Student: The target is a bacterial DUF721 domain-containing protein, with this sequence: MARSEPKSLESLLPRVLARLAGESGKGHALAPVWEAVVGPHLARHTTPQALHGTTLVVAVTGAQWAQSLESEAASLCEQLNARLGPDTVKSLSFTFQVARR

The starting design is a nanobody: QVQLVESGGGLVQAGGSLRLSCAASRSSLSDYGIGWYRQAPGKQRELVADISTGRIIFYADSVKGRFTIARDNAKNTAYLQMNSLKPEDTAVYYCNAAENAGSDDELWGQGTQVTVSS

Computed backbone of the complex, before any changes:
Amino acid sequence: MARSEPKSLESLLPRVLARLAGESGKGHALAPVWEAVVGPHLARHTTPQALHGTTLVVAVTGAQWAQSLESEAASLCEQLNARLGPDTVKSLSFTFQVARR
Amino acid sequence: QVQLVESGGGLVQAGGSLRLSCAASRSSLSDYGIGWYRQAPGKQRELVADISTGRIIFYADSVKGRFTIARDNAKNTAYLQMNSLKPEDTAVYYCNAAENAGSDDELWGQGTQVTVSS
């Protein structure tokens, strides 16, 4: 018999990824959730690196990306938390990284 | 043939405004992130503005505060409102729709010319 709230593995995977990212200190496990929220264009220039407590550290390839993400921070956190669980991400922090190939 | 059609380009004086539209005729845009790119002669194509399916927005520094991207999923259309235009905004503007970060899944329009005279 199904549990009281059976869910597909796809709906549960983001929460597992959030736990792994927090435990490892590496946010790359969150890349699929990040791309789903920010979209493919922005994901080419922004990479989740780490989740420290409720602060998501995001590597960006230029300051304009950080400024744009900061201007959207409330909506971004809300949409991330809809996938990762409530109160998972409350703030963003940025690091600068050379563009990936 | 072409799945995305841009419109709204043209010639305008510096300080003027234009509104670009990107309409899809065969596919719903609601599952796509929409980007506006531009390419001036002799330069590489650059991302100007982007809006995700969840309405997370990016603007290039050169246009922030002057350009506004929007999407209207009910009309299957995306828009780029361009205000306070400068001669350096002169370029062919392309609409791009993508479901993921890979370049193989991108849909491009034919482009619309924007020319800003001083």
């Amino acid at each position: 018999m199904a549990r009281s709230e059976p869910k597909s593995l796809e709906s549960l995977l983001p929460r597992v990824l959030a736990r792994l990212a927090g435990e490892s200190g590496k946010g790359h496990a969150l890349a699929p959730v990040w791309e789903a929220v920010v979209g493919p264009h922005l994901a080419r220039h922004t990479t989740p690196q780490a989740l420290h407590g409720t602060t998501l550290v995001v590597a960006v390839t230029g300051a304009q990306w950080a400024q744009s993400l900061e201007s959207e921070a409330a909506s971004l956190c809300e949409q991330l938390n809809a996938r990762l669980g409530p109160d998972t991400v409350k703030s963003l922090s940025f690091t600068f990284q050379v563009a990936r190939r | 043939q072409v799945q995305l059609v841009e419109s709204g380009g043209g010639l305008v004086q510096a300080g003027g405004s234009l509104r670009l539209s990107c309409a899809a005729s065969r596919s719903s845009l609601s599952d796509y992130g929409i980007g506006w790119y531009r390419q001036a002669p002799g330069k590489q194509r650059e991302l100007v503005a982007d809006i995700s399916t969840g309405r997370i927005i990016f603007y290039a520094d050169s246009v922030k505060g002057r350009f506004t991207i929007a999407r209207d999923n009910a009309k299957n259309t995306a828009y780029l409102q361009m205000n306070s235009l400068k001669p350096e905004d002169t370029a062919v503007y392309y609409c791009n729709a993508a479901e993921n970060a890979g370049s193989d899944d991108e849909l491009w329009g034919q482009g619309t010319q924007v020319t800003v005279s001083s």

How does it sit on the target?

Tutor: The model cannot place it with any certainty. All structures and outcomes here are computed, and none is measured. Residues are numbered sequentially along each chain, without an antibody numbering scheme. Each trial mutates the running best, initially this nanobody, and is compared with it.

Student: The first trial puts asparagine in place of the binder's Gly35, in CDR1, and tyrosine in place of Asp50, in CDR2. What happens?

Tutor: Neither original residue has reliable contacts. The pair is predicted to be harmful, and the placement stays uncertain.

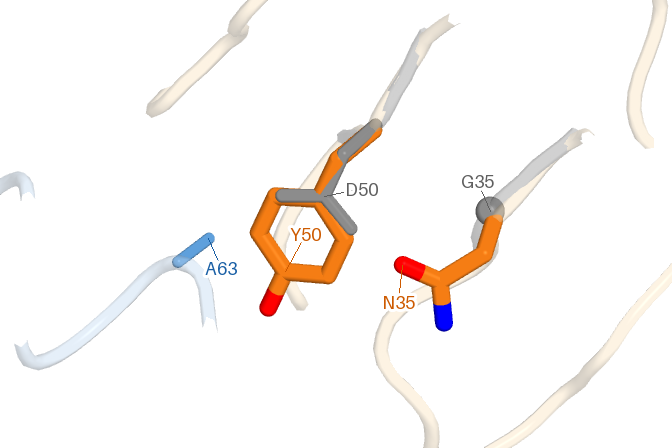
Asn35 and Tyr50 near target Ala63, with the old binder laid onto the new pose; old side chains are gray, new ones orange and target residues blue. In every panel, a dashed line is a polar contact in that particular model; the discussion ignores those that don't recur across predictions.

Student: What about glycine in place of Ala98, in CDR3?

Tutor: Ala98 has no established partner. Predicted affinity decreases, and without a dependable pose, contacts cannot say why.

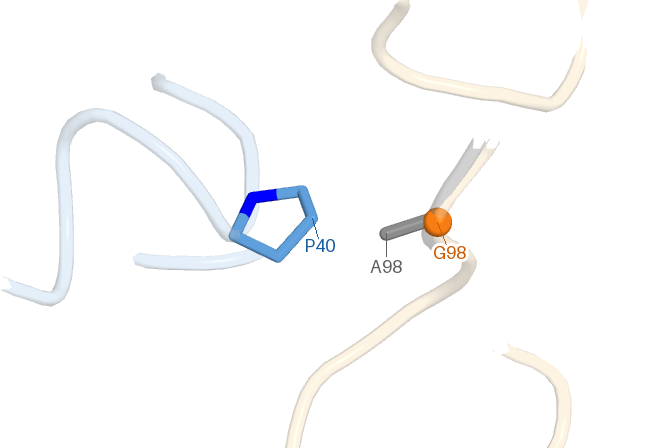
Glycine in place of Ala98, near target Pro40.

Student: And tyrosine in place of Asp50, with phenylalanine in place of Tyr59, both in CDR2?

Tutor: Their original contacts are unknown. The combination is computed to be unfavorable, and the nanobody remains unsettled.

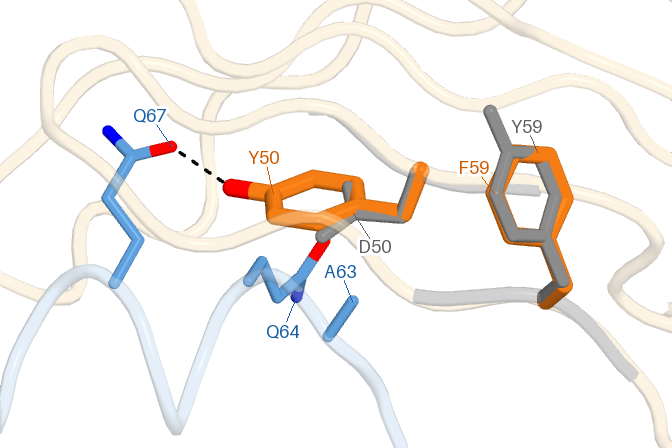
Tyr50 and Phe59, with target Ala63, Gln64 and Gln67.

Student: Leucine in place of Gly35, on its own?

Tutor: The glycine has no defined contact. This variant is less likely to bind, by the model, and the added hydrophobic bulk brings no clear pose.

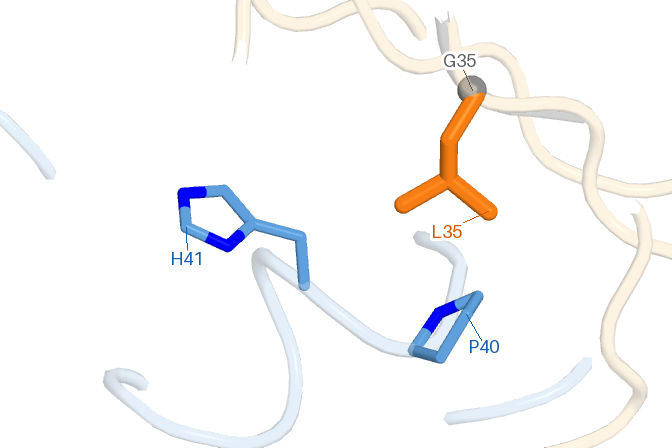
Leucine in place of Gly35, near target Pro40 and His41.

Student: Suppose we have leucine in place of Gly33, in CDR1, and glutamine in place of Asp50?

Tutor: Neither starts with a known partner. The modelled interface deteriorates, and the orientation is still unresolved.

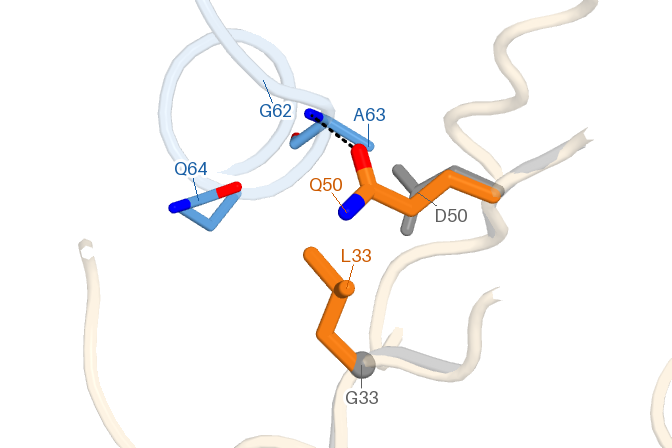
Leu33 and Gln50, with target Gly62, Ala63 and Gln64.

Student: Asparagine in place of Ile34, in CDR1, with histidine in place of Asn96, in CDR3?

Tutor: No contacts can be assigned to the originals. Together the mutations are predicted to be harmful, with no trustworthy structure to explain it.

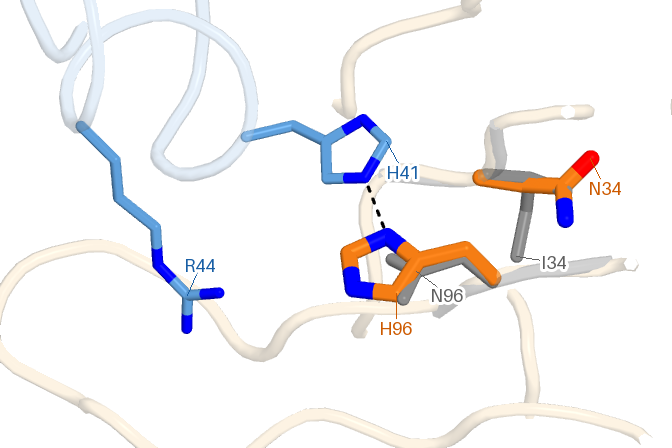
Asn34 and His96, with target His41 and Arg44.

Student: How about methionine in place of Phe58, in CDR2, and serine in place of Ala98?

Tutor: What the old residues touch is uncertain. Predicted affinity decreases, and the placement is again doubtful.

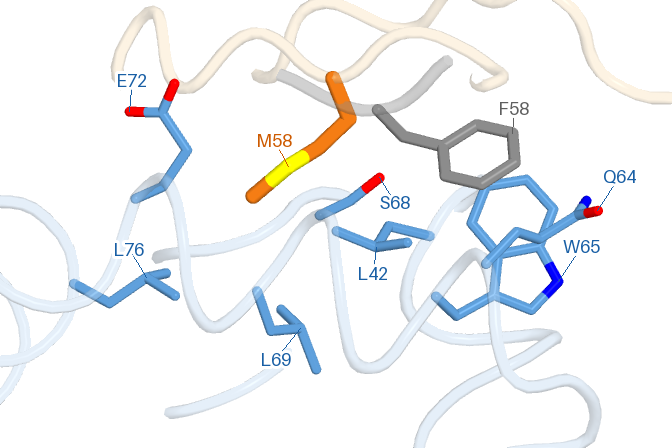
Methionine in place of Phe58, with target residues including Leu42, Trp65 and Leu69.

Student: At those same positions, tyrosine in place of Phe58 and proline in place of Ala98?

Tutor: From the same unplaced start, this pair is computed to be unfavorable. No convincing pose separates their effects.

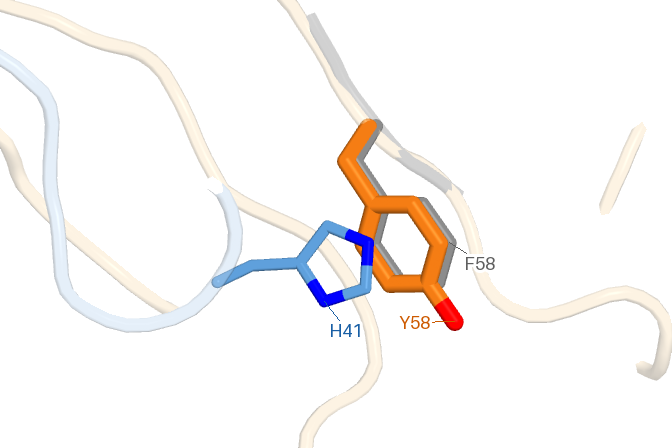
Tyrosine in place of Phe58, near target His41.

Student: What of arginine in place of Gly54 and glutamate in place of Tyr59, both in CDR2?

Tutor: Neither original has dependable contacts. The charged variant is less likely to bind, by the model, and remains unplaced. The starting design is still the running best.

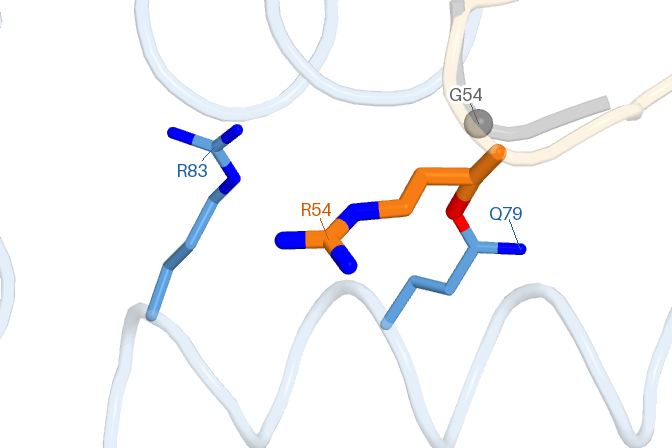
Arginine in place of Gly54, with target Gln79 and Arg83.

Student: Next comes lysine in place of Ile57, in CDR2, with proline in place of Ser103, in CDR3.

Tutor: Both originals lack known partners. The modelled interface improves, and both mutations are carried forward. There is now a credible pose, in which Lys57 grazes the target's Ser68 and Glu72, while Pro103 makes no consistent contact. Lysine may complement the glutamate's negative charge, and proline may stiffen its loop, but neither can be credited alone.

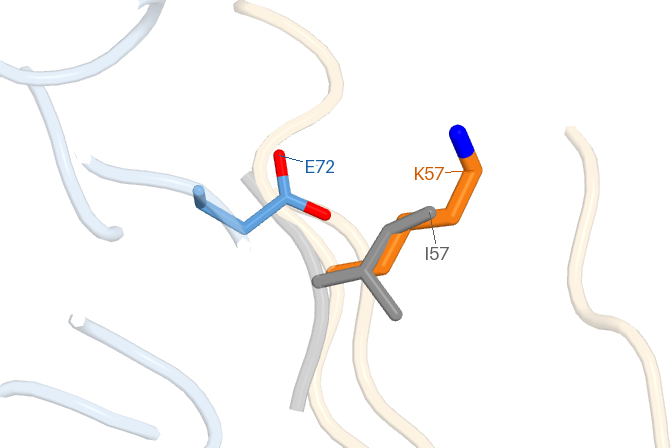
Lysine in place of Ile57, near target Glu72.

Student: On that new running best, what about leucine in place of Phe58 and lysine in place of Ala101, in CDR3?

Tutor: Phe58 rests against the target's Leu42, Gln64, Trp65 and Ser68. Ala101's backbone hydrogen-bonds to target Glu35 and Arg44. The pair is predicted to be harmful, and the pose becomes unreliable. Losing the broad aromatic ring might weaken the packing, though this trial cannot apportion the blame.

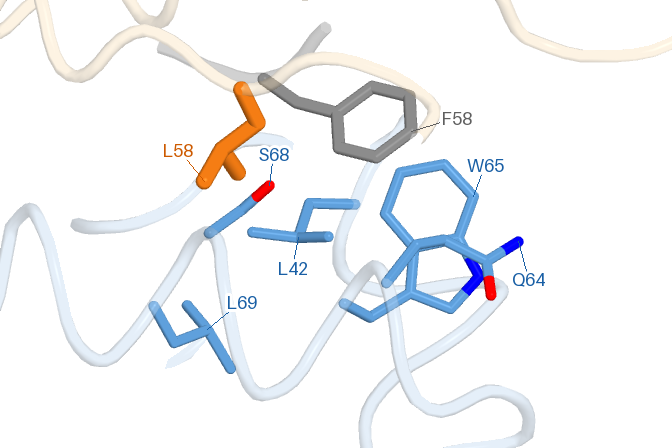
Leucine in place of Phe58, with target Leu42, Gln64, Trp65, Ser68 and Leu69.

Student: And leucine in place of Asp50, alone?

Tutor: Asp50 lies against the target's His41. Predicted affinity decreases sharply, and the model loses the pose. A histidine ring offers polar nitrogens, so a short, acidic neighbor probably suits it better than a hydrocarbon. That would fit the earlier tyrosine and glutamine variants, although they carried other mutations and began unplaced.

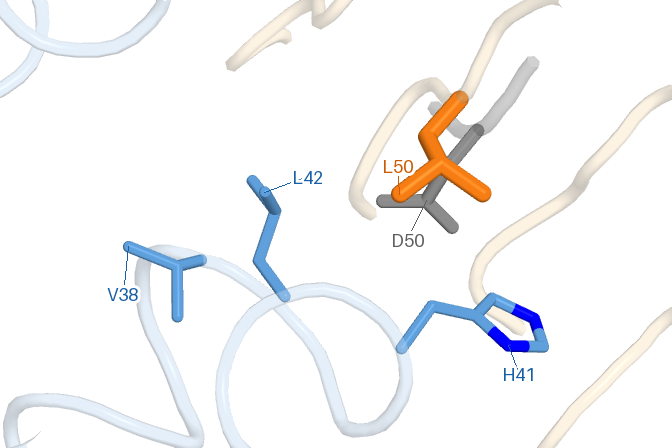
Leucine in place of Asp50, with target Val38, His41 and Leu42.

Student: What if we take alanine in place of Gly33, with lysine in place of Ala101?

Tutor: Gly33's backbone hydrogen-bonds to target His41, and Ala101's to Glu35 and Arg44. This pair is computed to be favorable and joins the running best. Ala33 now sits against target Pro40, while Lys101 has no lasting contact.

Target His41 also changes partners. It loses hydrogen bonds to the binder's Gly35 and Tyr37, gains one to Asp50, and packs against Ala98. A small methyl group may suit the nonpolar proline ring, but no variant isolates its contribution.

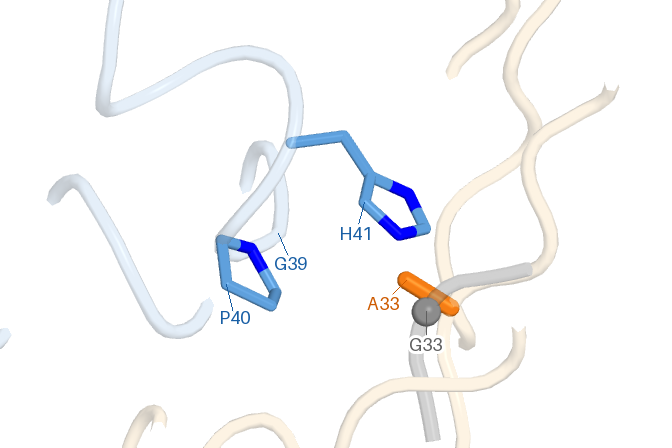
Alanine in place of Gly33, with target Gly39, Pro40 and His41.

Student: Then threonine in place of Ser52, in CDR2?

Tutor: Ser52 hydrogen-bonds to the backbone of target Val37 and leans on Val38. The modelled interface improves greatly, so threonine is kept. Yet Thr52 only brushes Val37, Val38 and Gly39, and its own contacts do not explain the gain.

Elsewhere, the binder's Phe58 adds packing against target Val38, Glu72 and Leu76, while Asn96 and Ala98 stop packing against His41. Threonine's branched side chain may shift CDR2 so that the phenyl ring seats more fully.

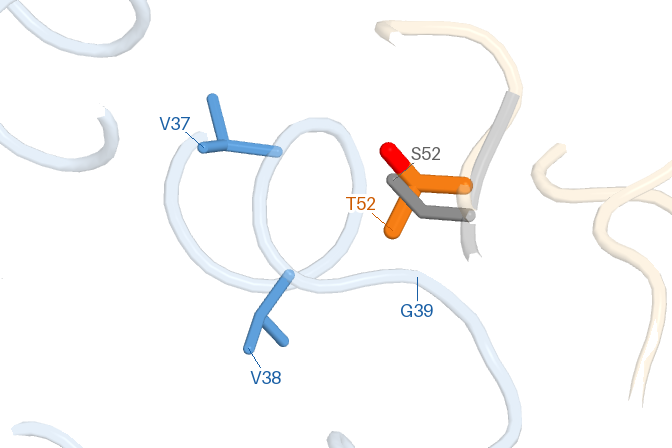
Threonine in place of Ser52, with target Val37, Val38 and Gly39.

Student: What does leucine in place of Phe58 do by itself?

Tutor: Phe58 now spans the target's Val38, Leu42, Ser68, Leu69, Glu72 and Leu76. The mutation is predicted to be harmful. Leu58 keeps Leu42, Ser68 and Glu72 but no longer reaches the others. Target His41 trades hydrogen bonds with the binder's Asp50 and Asn96 for ones with Tyr37 and the backbones of Ala33 and Gly35. Asp50 also leaves target Leu42.

This largely hydrophobic patch seems to need the size and flat shape of a phenyl ring. The earlier methionine and tyrosine variants are consistent with that, but are weak evidence, since both came with another mutation.

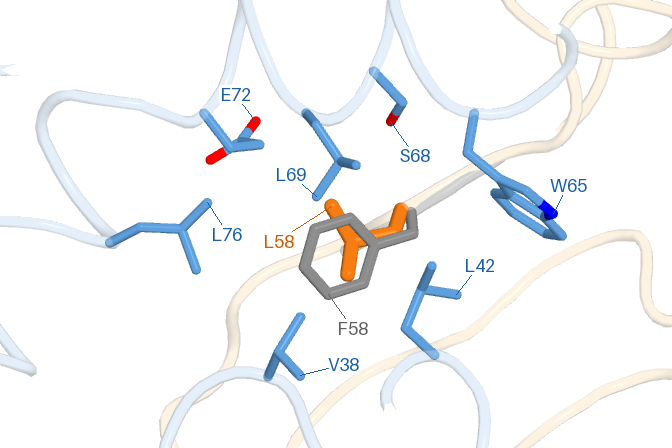
Leucine in place of Phe58, with target residues including Val38, Leu42, Leu69 and Leu76.

Student: How about aspartate in place of both Thr52 and Glu99, the latter in CDR3?

Tutor: Thr52 skims target Val37, Val38 and Gly39, and Glu99 just reaches Pro40. By the model, this variant is far less likely to bind, and it has no reliable placement. A negative charge beside valines and backbone carbonyls could be costly at position 52, but shortening Glu99 may also matter.

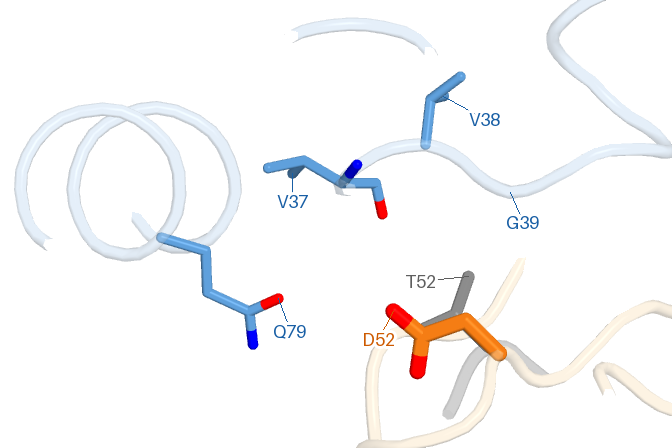
Aspartate in place of Thr52, laid onto the earlier pose, with target Val37, Val38, Gly39 and Gln79.

Student: Arginine in place of Lys57, with threonine in place of Glu99?

Tutor: Lys57 lightly touches target Ser68 and Glu72, as Glu99 does Pro40. The pair is predicted to be harmless, with no clear gain, so the running best stands. The replacements keep those glancing contacts, and Phe58 picks up target Trp65. Both positions probably have some freedom because they are peripheral, and arginine preserves the positive charge.

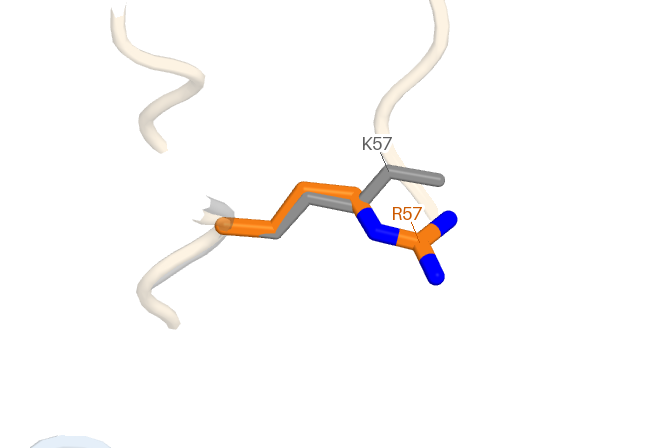
Arginine in place of Lys57, with no target residue close enough to be drawn.

Student: And isoleucine in place of Leu29, in CDR1?

Tutor: Leu29 has no persistent contact with the target. Predicted affinity is essentially unchanged, and the mutation is not kept. Ile29 stays clear too, although Ala98 regains packing against target His41. A conservative swap away from the interface presumably disturbs little.

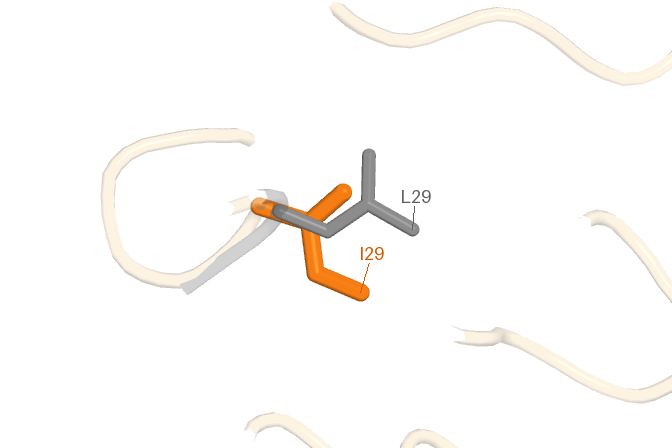
Isoleucine in place of Leu29, with no target residue near enough to be shown.

Student: What about tyrosine in place of Asp50, with arginine in place of Tyr59?

Tutor: Asp50 hydrogen-bonds to target His41 and nestles against it and Leu42. Tyr59's backbone hydrogen-bonds to target Ser68. The modelled interface deteriorates badly, and the pose is lost. Arginine could in principle retain a backbone bond, whereas tyrosine removes a carboxylate and adds considerable bulk. I suspect position 50, given the leucine result there, though Arg59 may contribute.

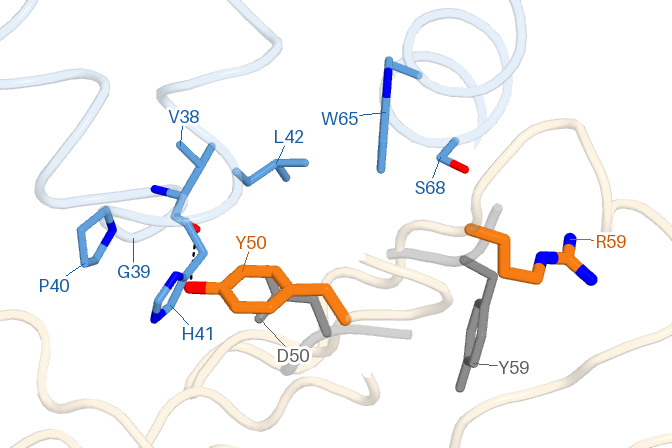
Tyr50 and Arg59, with target residues including His41, Leu42, Trp65 and Ser68.

Student: Which design is best overall?

Tutor: The one carrying Ala33, Thr52, Lys57, Lys101 and Pro103. It has a confidently modelled interface and is predicted to be far more likely to bind than the start.

Its sequence is: QVQLVESGGGLVQAGGSLRLSCAASRSSLSDYAIGWYRQAPGKQRELVADITTGRIKFYADSVKGRFTIARDNAKNTAYLQMNSLKPEDTAVYYCNAAENKGPDDELWGQGTQVTVSS

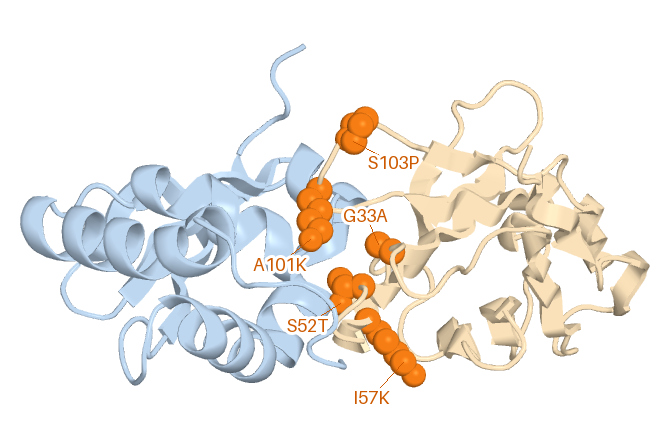
The whole final complex, with the target pale blue, the binder pale orange and side chains that differ from the start as orange spheres.

Student: So what does this target want from a binder?

Tutor: The predictions favor a broad hydrophobic side chain against its mostly helical surface, with polar partners alongside. The binder's Phe58 covers target Val38, Leu42, Leu69 and Leu76, and Ile56 extends the packing across Glu72, Ser75, Leu76 and Gln79. Target His41 hydrogen-bonds to the binder's Asp50 and Asn96, while Pro40 meets the small Ala33 and Ala98.

The framework takes part too. The binder's Tyr37 and Leu47 flank target His41, and its Ala60, Asp61 and Lys64 lie along the stretch from target Gln64 to Ser68. Target Arg44 forms a hydrogen bond with the binder's Tyr37 and a salt bridge with its Glu106. These contacts appear in the model, but no trial mutates those residues or Ile56.

The best-supported predicted preferences are phenylalanine at binder position 58, aspartate at 50 and threonine at 52. A positive side chain at 57 is plausible but less certain. The predictions argue against trading the ring at 58 for leucine, against hydrophobic or bulky replacements at 50 and, more tentatively, against a negative charge at 52.